The target is an Fe-S metabolism associated domain-containing protein from Gammaproteobacteria, possibly a single domain of it. Its binding site is a largely helical surface bordered by loops, and the binder is a nanobody.

Target sequence: MIYDDLSTVSLAQLLATDNWQSKYRLITDWGRLIAPKPDLRQPMYVIKGCEASAWMAHDYSEGRHRFAFDSDSRVIKGLAALLLVHIDDKTDGELAQLNLAGLLREAGLEKHMTPSRNNGFRAMAIRACELAGVEAGLN

Starting nanobody: QVQLQESGGGLVQPGGSLRLSCAASGSIAGLLLVGWYRQPPGKQREWVATIFESGSLDYADSVKGRFAISRDNAKNTVYLQMNDLKPEDTAVYYCNALTDDGDSWGQGTQVTVSS

Structure prediction before any mutation:
Amino acid sequence: MIYDDLSTVSLAQLLATDNWQSKYRLITDWGRLIAPKPDLRQPMYVIKGCEASAWMAHDYSEGRHRFAFDSDSRVIKGLAALLLVHIDDKTDGELAQLNLAGLLREAGLEKHMTPSRNNGFRAMAIRACELAGVEAGLN
Amino acid sequence: QVQLQESGGGLVQPGGSLRLSCAASGSIAGLLLVGWYRQPPGKQREWVATIFESGSLDYADSVKGRFAISRDNAKNTVYLQMNDLKPEDTAVYYCNALTDDGDSWGQGTQVTVSS
Repeated sequence: MIYDDLSTVSLAQLLATDNWQSKYRLITDWGRLIAPKPDLRQPMYVIKGCEASAWMAHDYSEGRHRFAFDSDSRVIKGLAALLLVHIDDKTDGELAQLNLAGLLREAGLEKHMTPSRNNGFRAMAIRACELAGVEAGLN
Repeated sequence: QVQLQESGGGLVQPGGSLRLSCAASGSIAGLLLVGWYRQPPGKQREWVATIFESGSLDYADSVKGRFAISRDNAKNTVYLQMNDLKPEDTAVYYCNALTDDGDSWGQGTQVTVSS
């Protein structure tokens, strides 16, 4: 399984960006960090509820959760990068303390993104929690 | 890469109106955003207005209430309606679009507000 280096991605960077045109550009730049993964593009990895084609795989090894992601959409990849920096390479204890609903709300993307993009972001967070066996808190 | 062509600039008196057009070489429905920028004489380029893929709008404070951005997907064109023009609105106006591949810019169209 190939994993991406998302160390330059942060919610703080998104929040510090002071206009939406720049926030959009930042998200698409983050999308470039998620490399194509042809082996991930299989029915078993499909994220349901995302209009763009999106795939996620999960591994749990040595007490840590790992996630791999692919999509045909750079914006969806960028949103996935924001999610992944908060959940990838985490222990059960670290994931249990994570507030994904808070992350989605704090990112504040629904104002200028289509409902399809926002639903996709929510769907990938729900799927990650299902794979990791943790509560999403996303009602 | 999408190509952008601005038009509609010209000379207008204070208080007058102009409508700028930004025609795209392809569908604008697939663009993440389209914005207008301007460069006043001797100054740096500054942001004016943006229409996002969702249809939501945003404006610089200096133009709120006077300018309106809109789009016509059938004509692949984004408009900037400029009302109550002032001498400080004099600038070259540029259209910009964000795609998955990065930014595209038009050539600019001159707007001059003078009596």

The site includes the target's Trp20, Gln21, Tyr24 and Arg25, along with Ser73 to Val75, Lys111 to Thr114, and Arg117. Numbering is sequential along each chain and follows no antibody scheme. All structures and effects on binding are computed estimates, not measurements. Each round makes substitutions in the baseline, the best nanobody so far.

## Round 1

Ser54Gln with Asn96Glu lowers predicted affinity. In CDR2, Gln54 adds a hydrogen bond to the target's Lys111 backbone but loses serine's packing against Thr114. In CDR3, Glu96 replaces a hydrogen bond to the target's Arg25 with a salt bridge and also bonds to Gln21, while the binder's Leu98 loses its packing on Arg25. The lost packing may outweigh the polar gains.

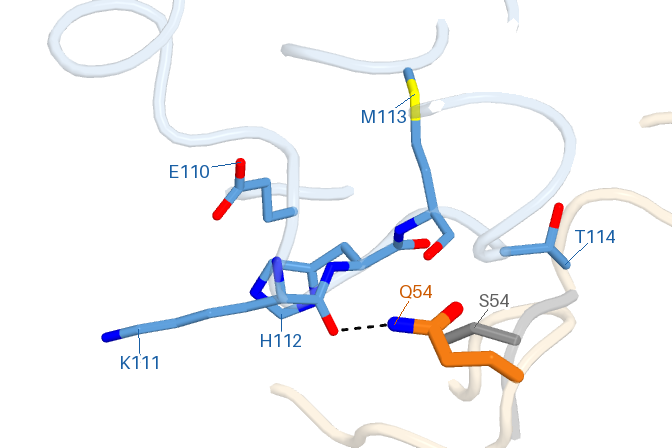
Ser54Gln beside target Lys111 to Thr114, with the old side chain gray, the new one orange and target residues blue. The close-ups each come from a single predicted structure, whose polar contacts are dashed; the discussion ignores those that don't recur across predictions.

## Round 2

Leu32Gly, Gly102Arg and Asp103Glu make a far poorer predicted binder, with no reliable docking arrangement. In the baseline, Leu32 of CDR1 rests against the target's Tyr24 and Val75, and Asp103 pairs with Arg25. Glycine removes a hydrophobic side chain, while Arg102 may put positive charge near the target's Arg32. Either could contribute.

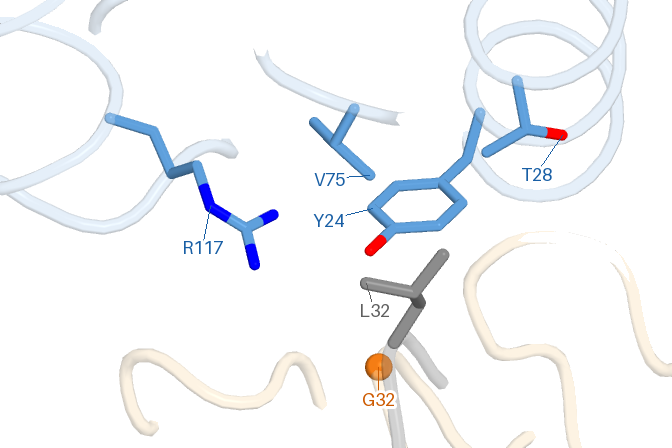
Leu32Gly near target Tyr24 and Val75.

## Round 3

Predicted affinity decreases with Ser54Gln and Leu57Val. Gln54 keeps the hydrogen bond to the target's His112 backbone but loses packing on Met113 and Thr114, and Val57 gives up a marginal contact with His112. Both designs containing Gln54 lose Thr114, suggesting that a long polar side chain fits this loop poorly.

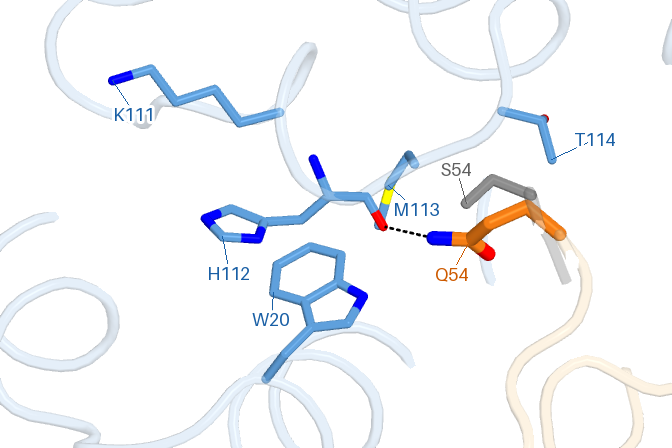
Ser54Gln beside target His112, Met113 and Thr114.

## Round 4

With Leu33Phe and Asp100Glu, predicted affinity is higher. Phe33 in CDR1 retains packing on the target's Gln21 and Tyr24 and adds Arg25. Asp100 in CDR3 contacted only Arg74, whereas the longer Glu100 hydrogen-bonds to Ser73 and the Arg74 backbone, packs along Ser73 to Val75, and forms a salt bridge with Arg117. That extra reach plausibly helps, although Phe33 may share the credit. Both substitutions enter the baseline.

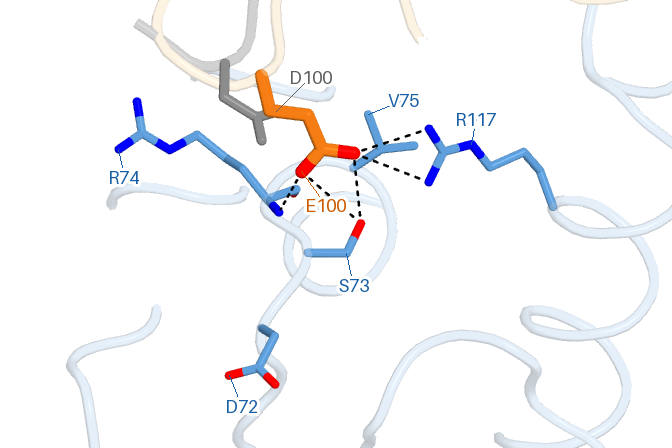
Asp100Glu among target Ser73, Arg74, Val75 and Arg117.

## Round 5

Ser54Pro, Leu57Thr and Asp103Glu yield a better predicted binder. Pro54 gives up the hydrogen bond to the target's His112 backbone but lays its nonpolar ring against His112, Met113 and Thr114. Thr57 remains peripheral, and Glu103 preserves the salt bridge to Arg25. The gain comes despite Phe33 losing contact with the target's Arg25 and Glu53 with its Tyr24, perhaps because proline fits the target loop closely and stiffens CDR2. All three are carried forward.

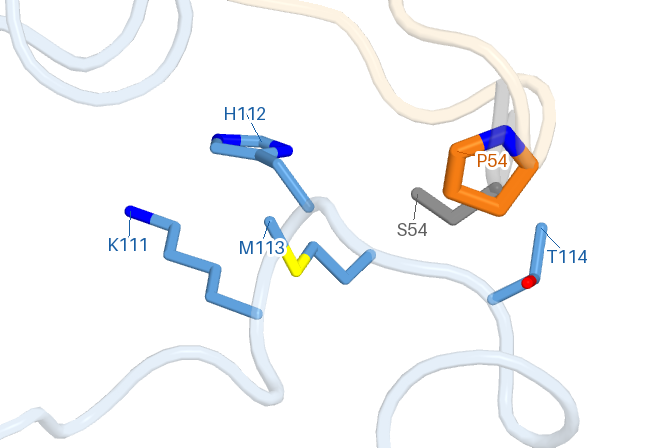
Ser54Pro against target His112, Met113 and Thr114.

## Round 6

Predicted affinity is lower after Ala29Leu and Glu53Asp. Position 29 makes no stable target contact in either form. Asp53 still packs on the target's Thr114 and pairs with Arg117, but the binder's Glu100 loses its own salt bridge to that arginine. The shorter acid may make Arg117 harder to share.

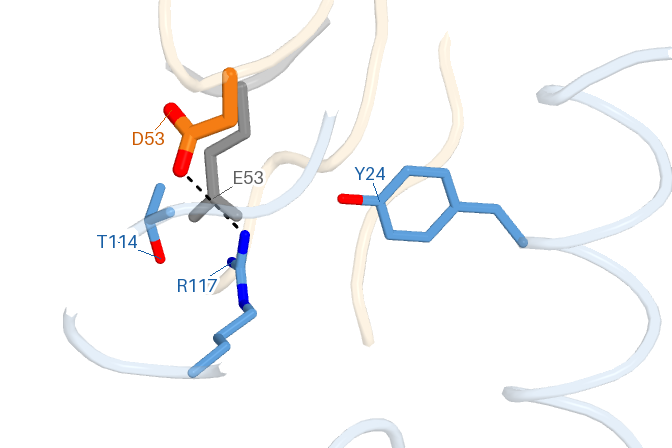
Glu53Asp near target Thr114 and Arg117.

## Round 7

Leu32Gly with Ser56Thr sharply decreases predicted affinity, and the placement of the nanobody becomes uncertain. The substitutions remove the leucine covering the target's Tyr24 and Val75 and add a methyl group to the serine that bonds to His112. Both designs with Gly32 lack a dependable pose, which points to a need for hydrophobic bulk, though neither isolates it.

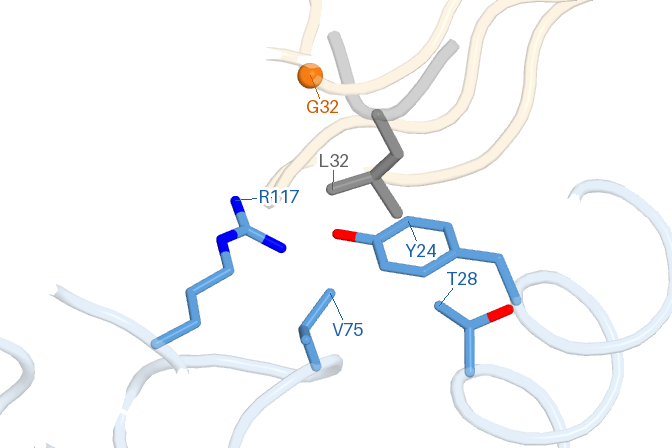
Leu32Gly beside target Tyr24 and Val75.

## Round 8

The design with Thr50Ser and Ser56Leu is a much poorer predicted binder. Ser50 keeps threonine's hydrogen bond and packing with the target's Gln21. Leu56, having no hydroxyl, loses the bond to His112 and only grazes that residue and Lys111. The binder's Glu53, Pro54 and Glu100 also shed packing contacts, so leucine may disturb the fit beyond its own position.

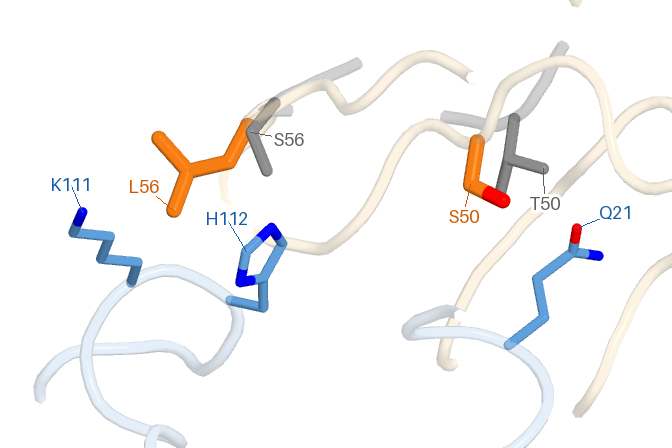
Thr50Ser and Ser56Leu with target Gln21, Lys111 and His112.

## Round 9

Phe52Tyr and Glu100Ser leave predicted affinity far lower. Tyr52 in CDR2 preserves packing on the target's Trp20, Tyr24 and His112 and adds a hydrogen bond to Gln21. Short, neutral Ser100 retains only a bond from its backbone to Arg74, losing Ser73, Val75 and the Arg117 salt bridge. Dismantling this network is the likelier cause.

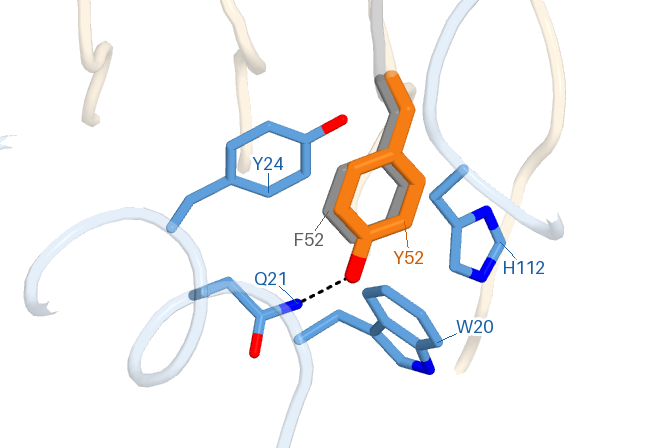
Phe52Tyr among target Trp20, Gln21, Tyr24 and His112.

## Round 10

Predicted affinity decreases steeply with Phe33Met and Glu53Lys, and no trustworthy pose emerges. Methionine replaces the ring that lay against the target's Gln21 and Tyr24, while lysine reverses the charge that paired with Arg117. Repulsion is a plausible explanation, but the two effects cannot be separated.

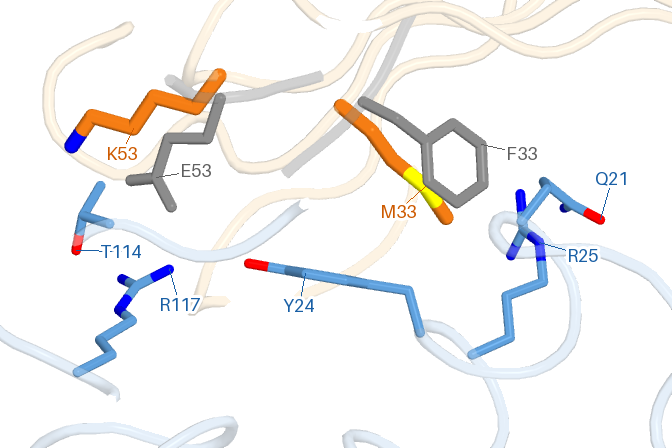
Phe33Met and Glu53Lys near target Gln21, Tyr24 and Arg117.

## Round 11

Asn96Gly, Gly102Lys and Glu103Asp give a poorer predicted binder. Gly96 loses the hydrogen bond to the target's Arg25, Asp103 keeps its salt bridge there but no longer packs against it, and Lys102 finds no lasting partner. The binder's Asp101 gains polar contacts with the target's Arg32 and Arg74, apparently too little to offset the looser hold on Arg25.

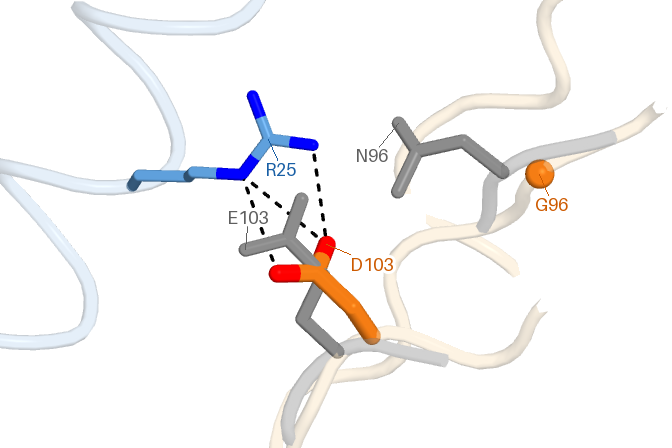
Glu103Asp and Asn96Gly around target Arg25.

## Round 12

With Phe52Met and Ser56Thr, predicted affinity is much lower. Met52 still packs on the target's Trp20 and Tyr24 but no longer on His112. Thr56 loses serine's hydrogen bond to the same histidine despite keeping a hydroxyl, perhaps because its branching restricts the geometry. Both substitutions thus loosen contact with His112, a likely reason for the decline.

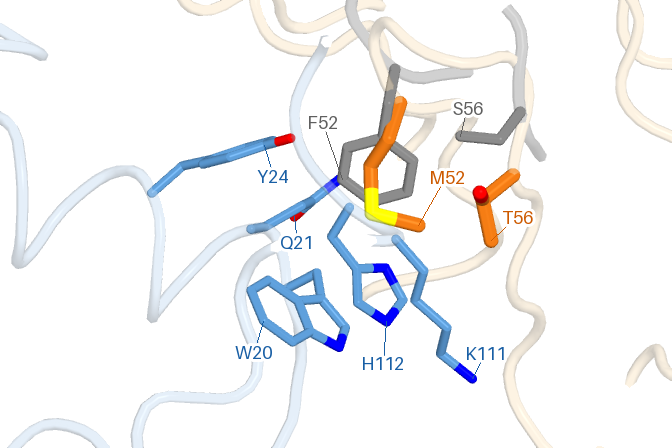
Phe52Met and Ser56Thr with target Trp20, Tyr24 and His112.

## Round 13

Pro54Asp and Thr99Ser decrease predicted affinity. Asp54 packs only on the target's His112, abandoning Met113 and Thr114, and neither residue at position 99 contacts the target consistently. The binder's Glu53 regains its contacts with the target's Tyr24, but these seem not to compensate. As with glutamine, incomplete coverage of the loop accompanies the decline.

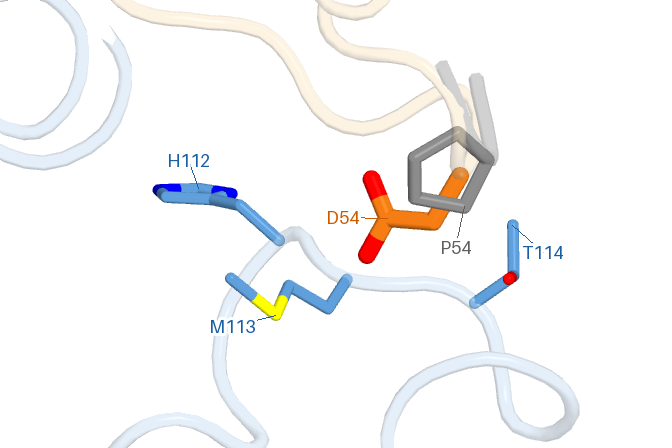
Pro54Asp beside target His112, Met113 and Thr114.

## Round 14

Asp101Thr with Glu103Leu produces a far poorer predicted binder whose docking cannot be established. Asp101 only brushed the target's Arg74, whereas Glu103 packed against Arg25 and formed a salt bridge with it. Removing two negative charges from CDR3 probably suits this arginine-rich surface badly.

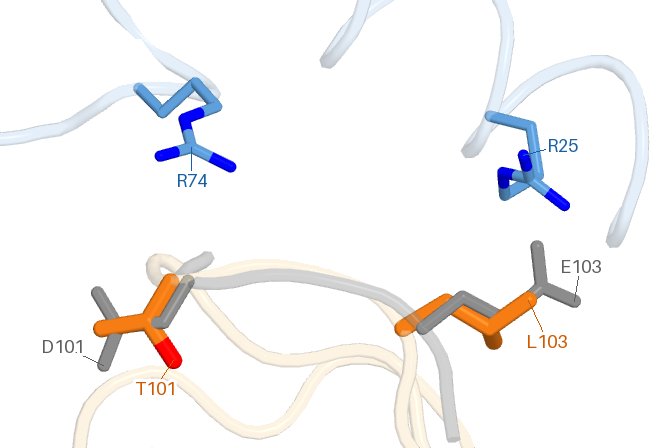
Glu103Leu and Asp101Thr near target Arg25 and Arg74.

## Round 15

Predicted affinity increases with Phe52Tyr and Gly102Ser. Tyr52 again keeps its packing on the target's Trp20, Tyr24 and His112 while adding a hydrogen bond to Gln21. Ser102 makes no persistent contact, where glycine grazed Arg32. The added bond is the clearest explanation, although serine could influence the shape of CDR3. The result also supports attributing the decline in round 9 to Glu100Ser. Both substitutions are kept.

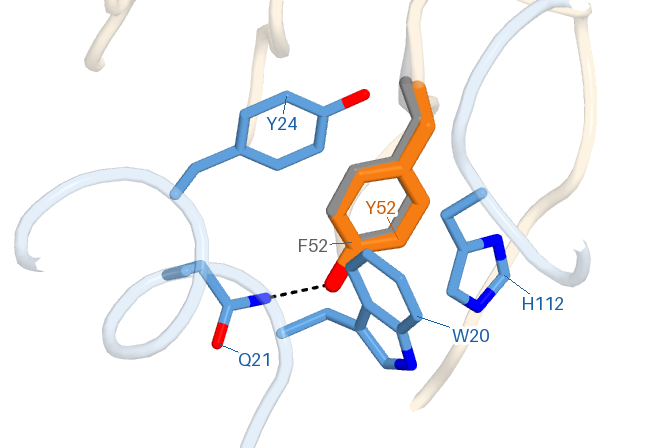
Phe52Tyr with target Trp20, Gln21, Tyr24 and His112.

## The resulting design

The best design is that of round 15, with a confidently modelled interface and far higher predicted affinity than the start. It carries Leu33Phe, Phe52Tyr, Ser54Pro, Leu57Thr, Asp100Glu, Gly102Ser and Asp103Glu.

Final nanobody: QVQLQESGGGLVQPGGSLRLSCAASGSIAGLLFVGWYRQPPGKQREWVATIYEPGSTDYADSVKGRFAISRDNAKNTVYLQMNDLKPEDTAVYYCNALTEDSESWGQGTQVTVSS

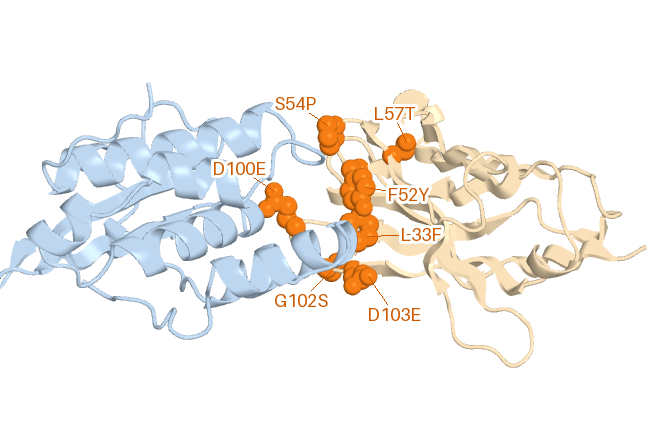
The whole complex, with the target pale blue, the binder pale orange and side chains that differ from the start as orange spheres.

## What the predictions favor

Because substitutions come in groups, preferences at single positions are inferences. Around the target's Trp20, Gln21 and Tyr24, the predictions favor hydrophobic and aromatic binder side chains: Leu32, Phe33, Leu98 and Tyr52, the last also bonding to Gln21. Against the target loop from His112 to Thr114, they favor compact residues, with Pro54 for packing and Ser56 for a hydrogen bond.

The target's arginines are best met by glutamates. The binder's Glu53 and Glu100 share Arg117, with Glu100 also reaching Ser73 to Val75, while Glu103 and the neutral Asn96 hold Arg25. The predictions argue against shortening, neutralizing or reversing these acids, and against glycine at 32, glutamine or aspartate at 54, larger side chains at 56, and positive charge at 102.